Designing a minibinder against a bacterial phosphate ABC transporter ATP-binding protein

Target sequence: MFQSAHGLSEGQQQRLSIARAIALKPEVLLMDEPTSALDPIATNKIEQLIHQLKKSYSIVIVTHSMAQAQRVSDETVFFYEGRVLEHGTTKQIFTQPNNEKTKDYIDGRIG

Starting binder, 66 residues: MPPEKNFILAIILEPGISREERARLVAEALLRLYRRYGGDLANPRRAREFRRLIAEFFRRLARRAR

Modelled complex:
Amino acid sequence: MFQSAHGLSEGQQQRLSIARAIALKPEVLLMDEPTSALDPIATNKIEQLIHQLKKSYSIVIVTHSMAQAQRVSDETVFFYEGRVLEHGTTKQIFTQPNNEKTKDYIDGRIG
Amino acid sequence: MPPEKNFILAIILEPGISREERARLVAEALLRLYRRYGGDLANPRRAREFRRLIAEFFRRLARRAR
Repeated sequence: MFQSAHGLSEGQQQRLSIARAIALKPEVLLMDEPTSALDPIATNKIEQLIHQLKKSYSIVIVTHSMAQAQRVSDETVFFYEGRVLEHGTTKQIFTQPNNEKTKDYIDGRIG
Repeated sequence: MPPEKNFILAIILEPGISREERARLVAEALLRLYRRYGGDLANPRRAREFRRLIAEFFRRLARRAR
């Protein structure tokens, strides 16, 4: 972690980036891997921010984390090897995945 | 280990009537967009282009919200 390189931590930089996006009053927020570089404490703070923002915005998050999708989203689209493998409500994907690769990914057996 | 080829679109909709059905319709529309323009996102250029099209799609959807 190289906080001194920029004067702000990576978590602080991410929150500032989100604040700048909101200042433009967008109709939708796209967050591309918003917590991939963050430690767990900073990740939690970003997810708390997401829970606040979803009261006012539609949000699409690109992530490699099924657990994050489970915590924050209504619908999940799982891409495996560059192609859509499964799509459904997040509840359905996590409780009754239709594809064994999806189940393996949720269970941590494939990356 | 092919980490960058496996990823998730996690979709969150702002509150509204028929939230679950609206979320499903948005997801289906994103899949149609993927089939039309994405195809294979292992190429980083195509992945960036697809992400941009998603953002444009949501802007248009929000303008047509009822």

The target site takes in strand segments at V28–D32, S58–T63, D74–Y80 and R83–T89, helical residues such as I50, K54, M66, F94 and Y105, and nearby loops. All structures and binding effects here are computational predictions, with no experimental measurements behind them. Each variant mutates the incumbent, the best binder so far, and is compared with it. The starting binder has no reliably modelled position on the target.

1. What does I8->L/I11->T/I12->V do in the binder's strand? Predicted affinity falls, and the starting sequence remains the incumbent. Neither version docks convincingly, so there are no contacts to explain the difference.

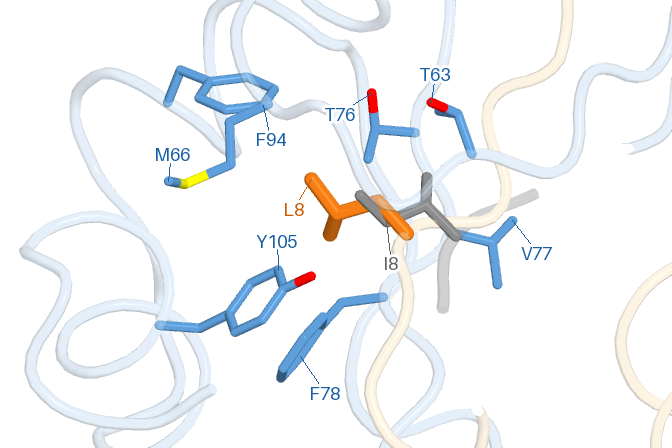
I8->L near target M66, F78 and Y105, with the old side chain gray, the new one orange and target residues blue. Throughout, dashed lines are the polar contacts of just the one model drawn; the text goes by what most predictions agree on, which may be fewer bonds.

2. How does I8->F in the strand fare alongside L25->R/R32->Q in the first helix? The combination is predicted to improve binding and becomes the incumbent. A defined pose appears, with binder F8 hydrogen-bonded backbone to backbone with target T63 and nestled among target M66, T76, F78, F94 and Y105. Binder R25 rests on target V28, while Q32 only grazes target L30. An aromatic ring suits that largely nonpolar pocket, though its contribution cannot be separated from the other mutations.

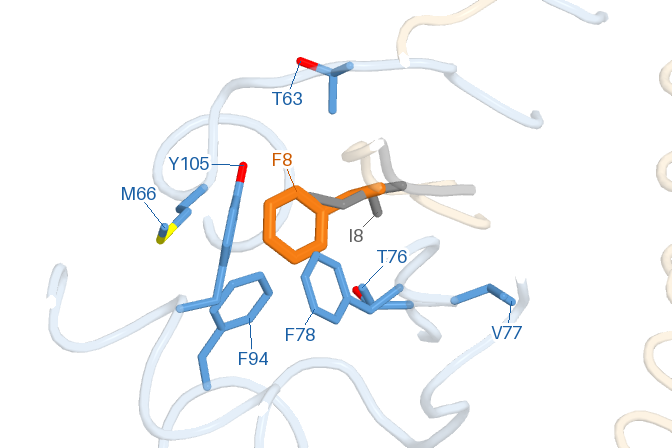
I8->F with target T63, M66, T76, F78, F94 and Y105.

3. What follows from F57->E/R64->Y in the second helix? The pair is computed to be unfavorable and is dropped. Binder F57 had covered target V77 and H87, and R64 had formed a salt bridge with target E75 and touched T89. The variant has no dependable pose. Placing a carboxylate on a nonpolar patch or removing the charge pair could each be responsible.

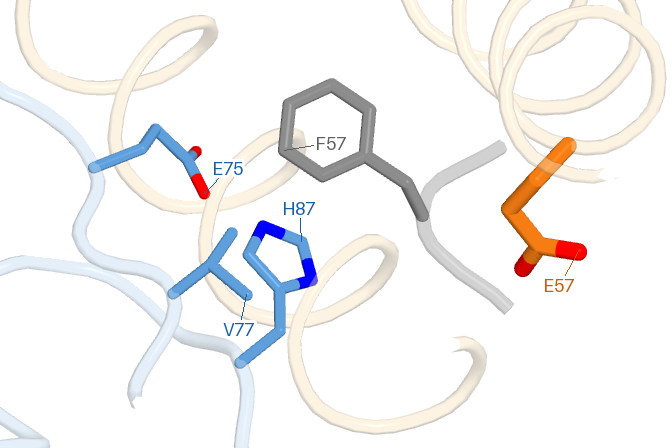
F57->E, laid onto the earlier pose, with target E75, V77 and H87.

4. What happens when L9->A shortens a strand side chain? Predicted affinity rises, giving a new incumbent. Alanine gives up leucine's packing on target V62, V77 and F79 but retains the backbone hydrogen bond to V77. Nearby, binder N6 gains contacts with target F78 and Y105, and F8 reaches target I106. The smaller residue may let the strand settle more comfortably.

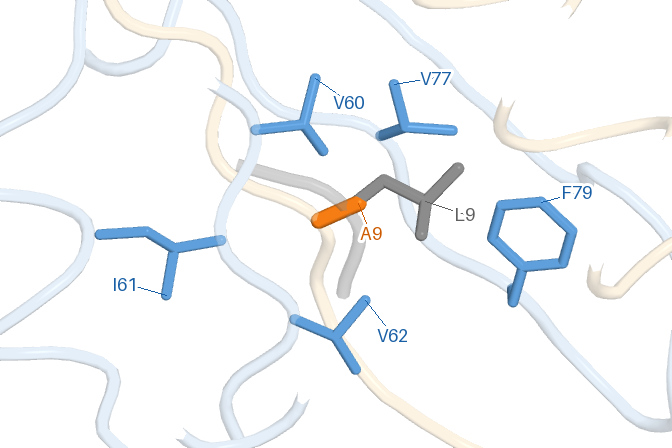
L9->A with target V62, V77 and F79.

5. Does N6->P, in the loop before the strand, matter? Predicted affinity is essentially unchanged, and the incumbent stays. Proline keeps the packing on target F78, Y80 and Y105 and adds G111, but loses hydrogen bonds to target Y105 and E81. The gains and losses may roughly cancel.

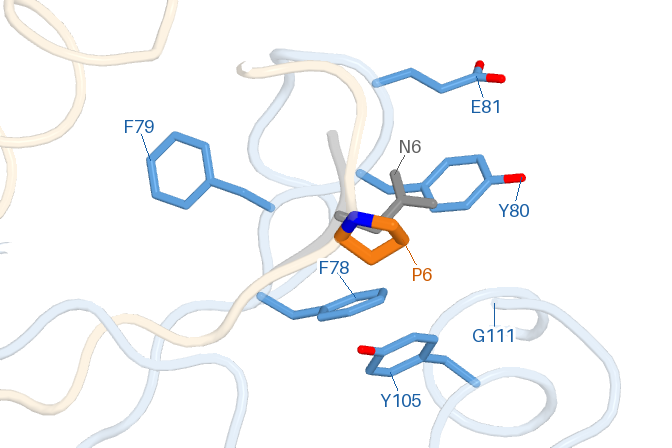
N6->P with target F78, Y80, E81, Y105 and G111.

6. How does the strand respond to F7->L? The mutation is predicted to impair binding, so F7 stays. Leucine still meets target V62 and F79 and preserves the backbone bond to F79, but no longer reaches target H64. Binder N6 and F8 also lose contacts. The broad, flat ring appears to seat this end of the strand better.

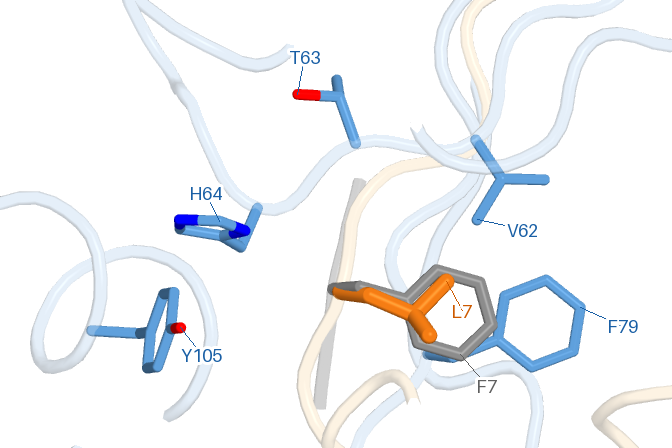
F7->L with target V62, H64 and F79.

7. What about N6->P/I11->V/I12->V/E14->P, in and around the strand? The set is computed to be about neutral and is not adopted. Binder V11 keeps isoleucine's backbone bonds to target D74 and E75. V12 loses target I61 but stays against I50, K54, I59, V72 and S73. P6 retains the aromatic contacts, and P14 touches target K54 where glutamate touched K55. Valine, nonpolar and beta-branched like isoleucine, seems an adequate substitute at both strand positions.

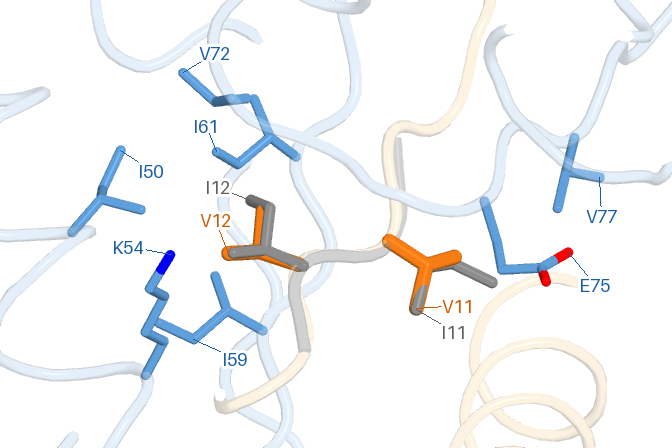
I11->V and I12->V with target I50, K54, I59, I61, V72 and E75.

8. What is the effect of R60->S in the second helix? Predicted affinity holds about level, leaving the incumbent in place. Arginine's hydrogen bond to the backbone of target H87 disappears, and serine makes no lasting contact. That bond apparently contributes little, perhaps because water can replace it.

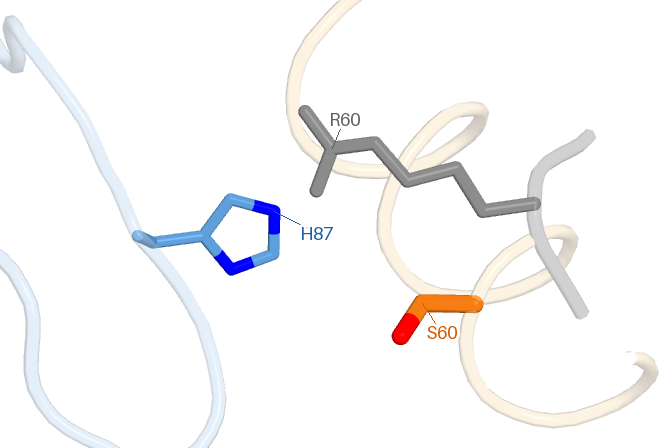
R60->S with target H87.

9. Where does F8->T lead? It is computed to be roughly neutral, and F8 is retained. The pose changes, however. Phenylalanine sat in the pocket around target M66 and F78, whereas threonine lies against target K54, I59 and S73 and makes backbone bonds to D74 and E75. Those partners previously belonged to binder I11 and I12, suggesting that the strand has shifted. The similar outcome therefore does not show that threonine can fill the pocket.

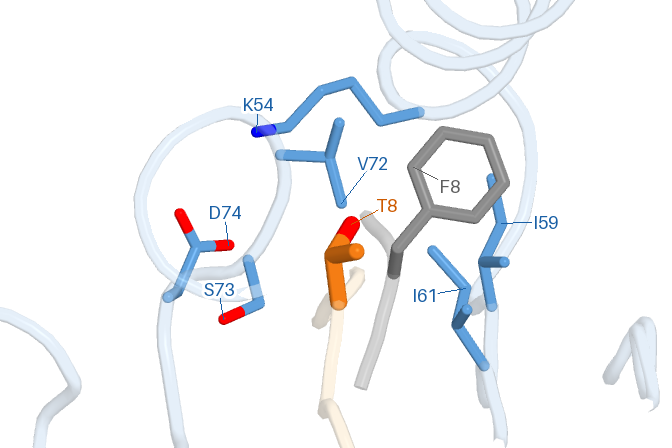
F8->T, with the old binder laid onto the new pose, near target K54, I59, S73 and D74.

10. What does L30->A do in the first helix? Predicted affinity falls, and leucine is kept. Binder L30 leans on target H87, while alanine has no steady partner, and the salt bridge between binder R22 and target E75 also goes. A longer nonpolar side chain seems necessary to span the distance from this helix.

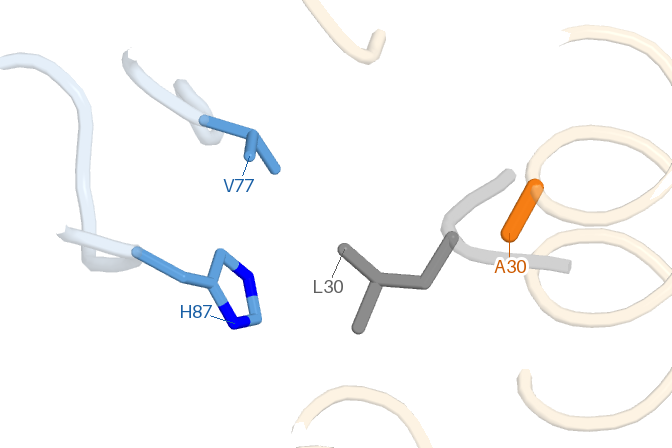
L30->A with target V77 and H87.

11. How do E14->I/P15->W, in the loop after the strand, combine with L53->T in the second helix? Together they are computed to be unfavorable, and the incumbent stands. Binder I14 extends beyond target K55 to S56, Y57 and S58. W15 finds no stable contact where proline brushed target K54, and T53 still touches target V84. Elsewhere, binder F8 loses target I106 and L13 loses target D74. With other contacts gained, no clear cause emerges.

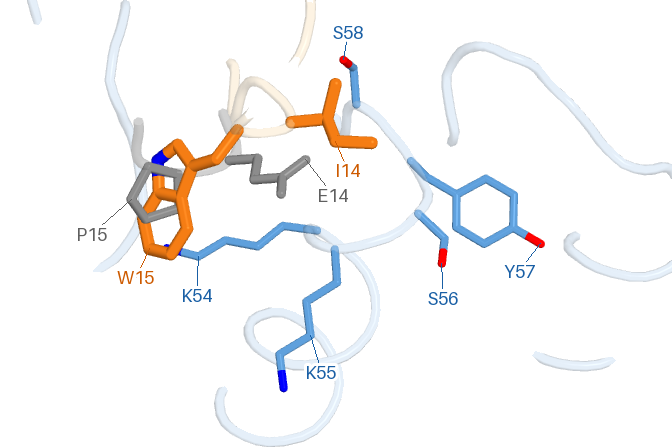
E14->I and P15->W with target K54 through S58.

12. What comes of A29->S/F57->Y, one mutation in each helix? The pair is predicted to improve binding and is carried forward. Binder S29, like alanine, only skims target V28 and V60, now also S58. Y57 lies on target H87 as phenylalanine did, and binder I11 newly touches target V77. Neither hydroxyl makes an evident hydrogen bond to the target, so the contacts leave the gain largely unexplained.

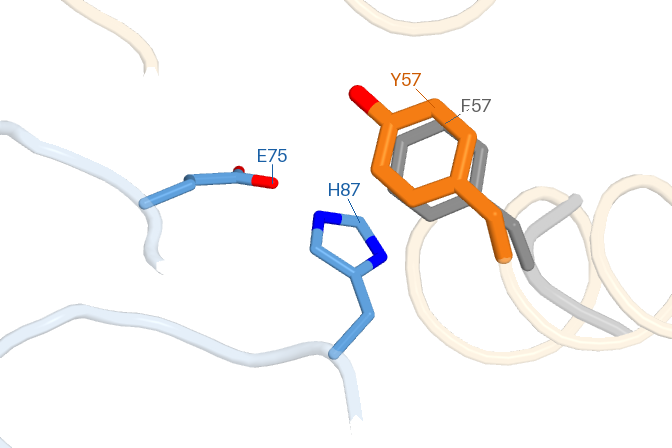
F57->Y with target E75 and H87.

13. What does I11->T do by itself? Predicted affinity falls sharply, and the variant is discarded. Isoleucine had packed against target E75 and V77 while its backbone paired with D74 and E75; with threonine, no reliable pose remains. Threonine is about the size of valine, which was tolerated in variant 7, so the likely problem is a hydroxyl in a nonpolar setting.

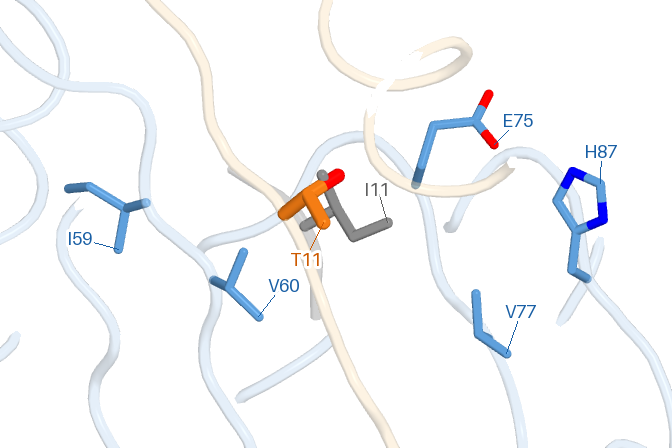
I11->T with target I59, V60, E75, V77 and H87.

14. How does M1->P/N6->P/I12->V/P15->E, at the N-terminus and along the strand's length, compare? Predicted affinity rises, and all four mutations enter the incumbent. Position 1 stays clear of the target, while P6 and V12 behave much as before. Binder E15 packs on target K54 and bonds to its backbone, which proline, lacking an amide hydrogen, did not do. Binder E14 shifts onto target S56, Y57 and S58. Since N6->P and I12->V appeared in neutral variants, P15->E is a plausible contributor, but it is not isolated.

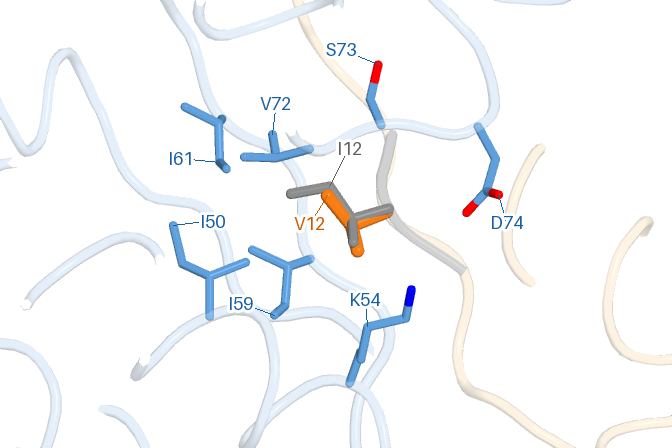
I12->V with target I50, K54, I59, I61, V72 and S73.

15. What results from I11->N in the strand with Y57->F in the second helix? The pair is predicted to impair binding severely and is rejected. The pose becomes uncertain, leaving no support for the old contacts of binder I11 with target D74, E75 and V77, or of Y57 with target H87. Earlier incumbents docked with F57, so suspicion falls on asparagine, which is polar and poorly suited to strands.

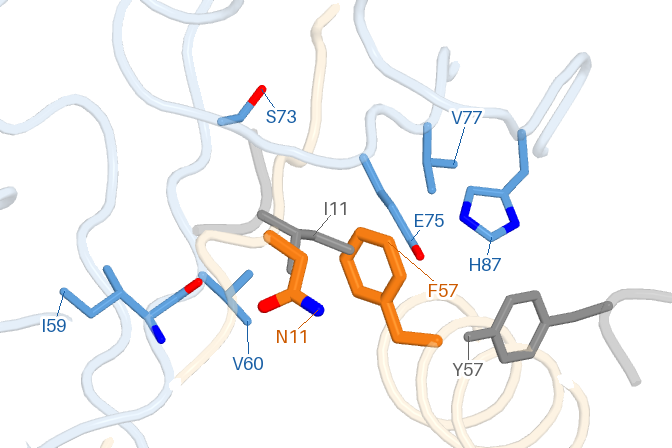
I11->N and Y57->F with target I59, E75, V77 and H87.

16. What happens with P6->W/Y34->L/E49->Y, spread over the loop and both helices? The combination is computed to be unfavorable and is not retained. Binder W6 keeps the aromatic contacts and packs on target H64 in place of G111. L34 adds target F79 to its V84 contact, but binder L33 loses F79. Y49 makes no steady contact where glutamate paired with target R83. The lost salt bridge is one possible cause among several.

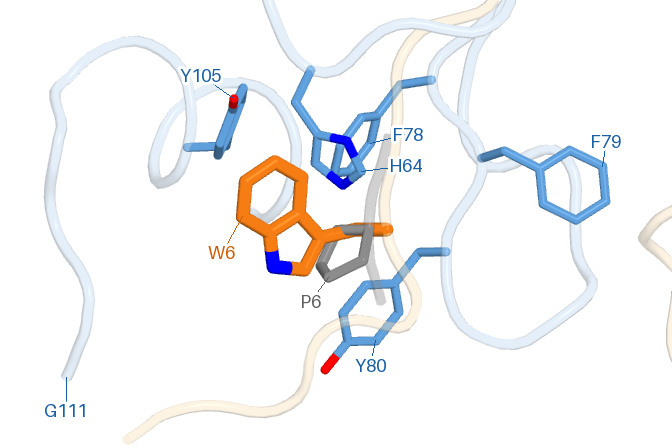
P6->W with target H64, F78, Y80, Y105 and G111.

17. What does G38->V do in the first helix? It is computed to be favorable and yields a new incumbent. Glycine scarcely reached target F79 and G82, whereas valine packs on F79 and R83. Binder A9 also gains packing on target V77, although Y34 loses target V84. Valine probably fills a gap beside the F79 ring.

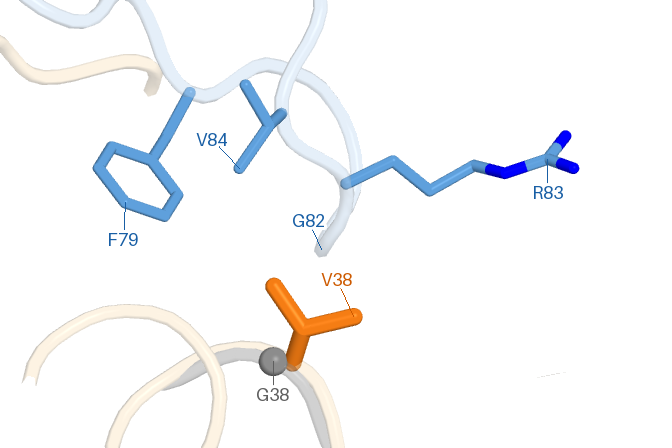
G38->V with target F79, G82, R83 and V84.

18. How does P2->N/S29->G/F50->Y, in the N-terminal loop and both helices, turn out? Predicted affinity falls, so the incumbent is unchanged. Binder positions 2 and 50 have no stable target contact either way, and position 29 still only grazes target V28 and V60. Binder K5, P6 and A9 lose some packing while other contacts form. Glycine might loosen the helix, but the contacts give no direct explanation.

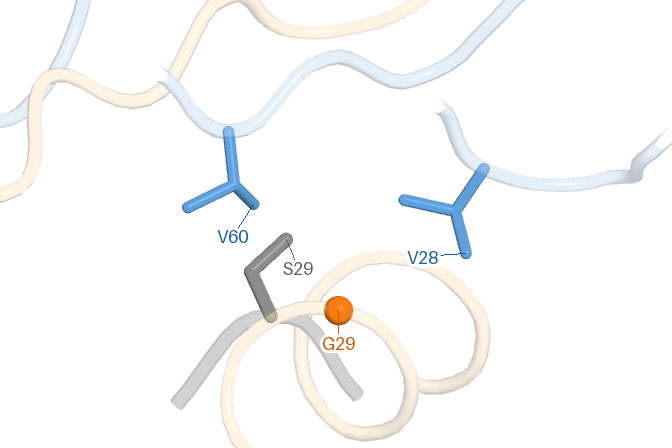
S29->G with target V28 and V60.

19. What about E28->L/S29->G, neighbors in the first helix? This pair is predicted to impair binding and is set aside. Binder L28 packs on target E27 and V28, where glutamate only brushed V28, and G29 remains marginal. However, binder R25 loses its hydrogen bond to the target E27 backbone, and A9 loses packing on target V77. Both variants containing G29 fare worse, consistent with a weakened helix, though glycine is never tested alone.

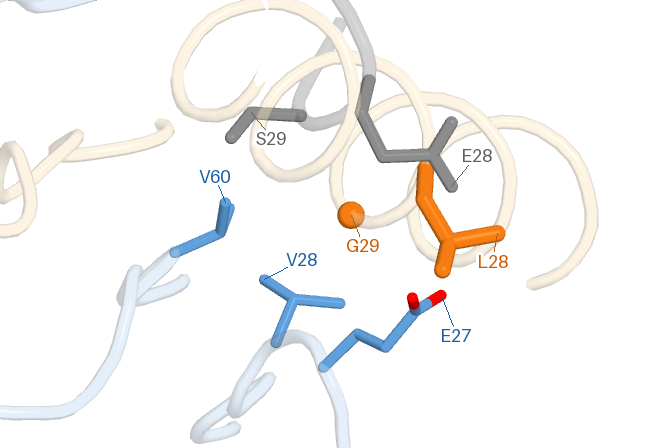
E28->L and S29->G with target E27, V28 and V60.

The best design overall is variant 17, which accumulates the mutations of variants 2, 4, 12, 14 and 17. It has a confidently modelled interface and is predicted to bind far better than the start.

Final binder: PPPEKPFFAAIVLEEGISREERARRVAESLLQLYRRYVGDLANPRRAREFRRLIAEYFRRLARRAR

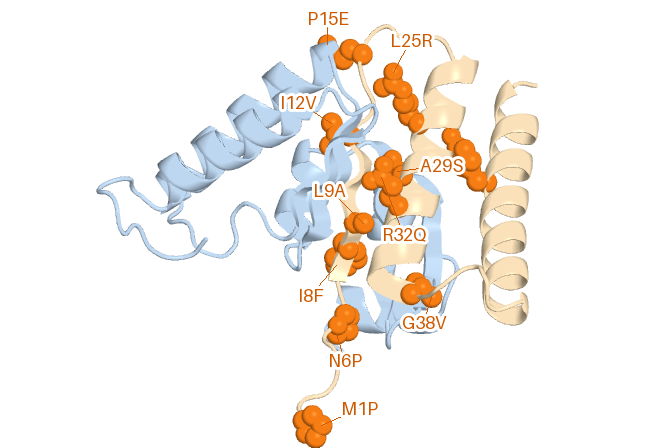
The final complex, with the target pale blue, the binder pale orange and side chains that differ from the start as orange spheres.

For this target, the predictions favor a binder strand, positions 7 to 12, whose backbone pairs with target I59–T63 on one side and D74–F79 on the other. They favor phenylalanine over leucine at 7, against target V62, H64 and F79, and alanine over leucine at 9. F8 fills the pocket of target M66, F78, F94 and Y105, and threonine there changes the pose. Positions 11 and 12 accept isoleucine or valine. At the strand's ends, P6 rests on target aromatics, where asparagine does about as well, and E15 forms a salt bridge with target K54.

From the helices, the predictions favor nonpolar cover: leucine at 30 and an aromatic ring at 57 against target H87, and valine at 38 against target F79, which binder L33 and Y37 also contact. Binder E49 and R64 complement target R83 and E75, although neither is tested alone, while R60 appears replaceable.

The clearest thing to avoid is a polar side chain at binder position 11. Trimming F7 or L30 is also predicted to impair binding, and, less certainly, so is glycine at 29 or glutamate at 57.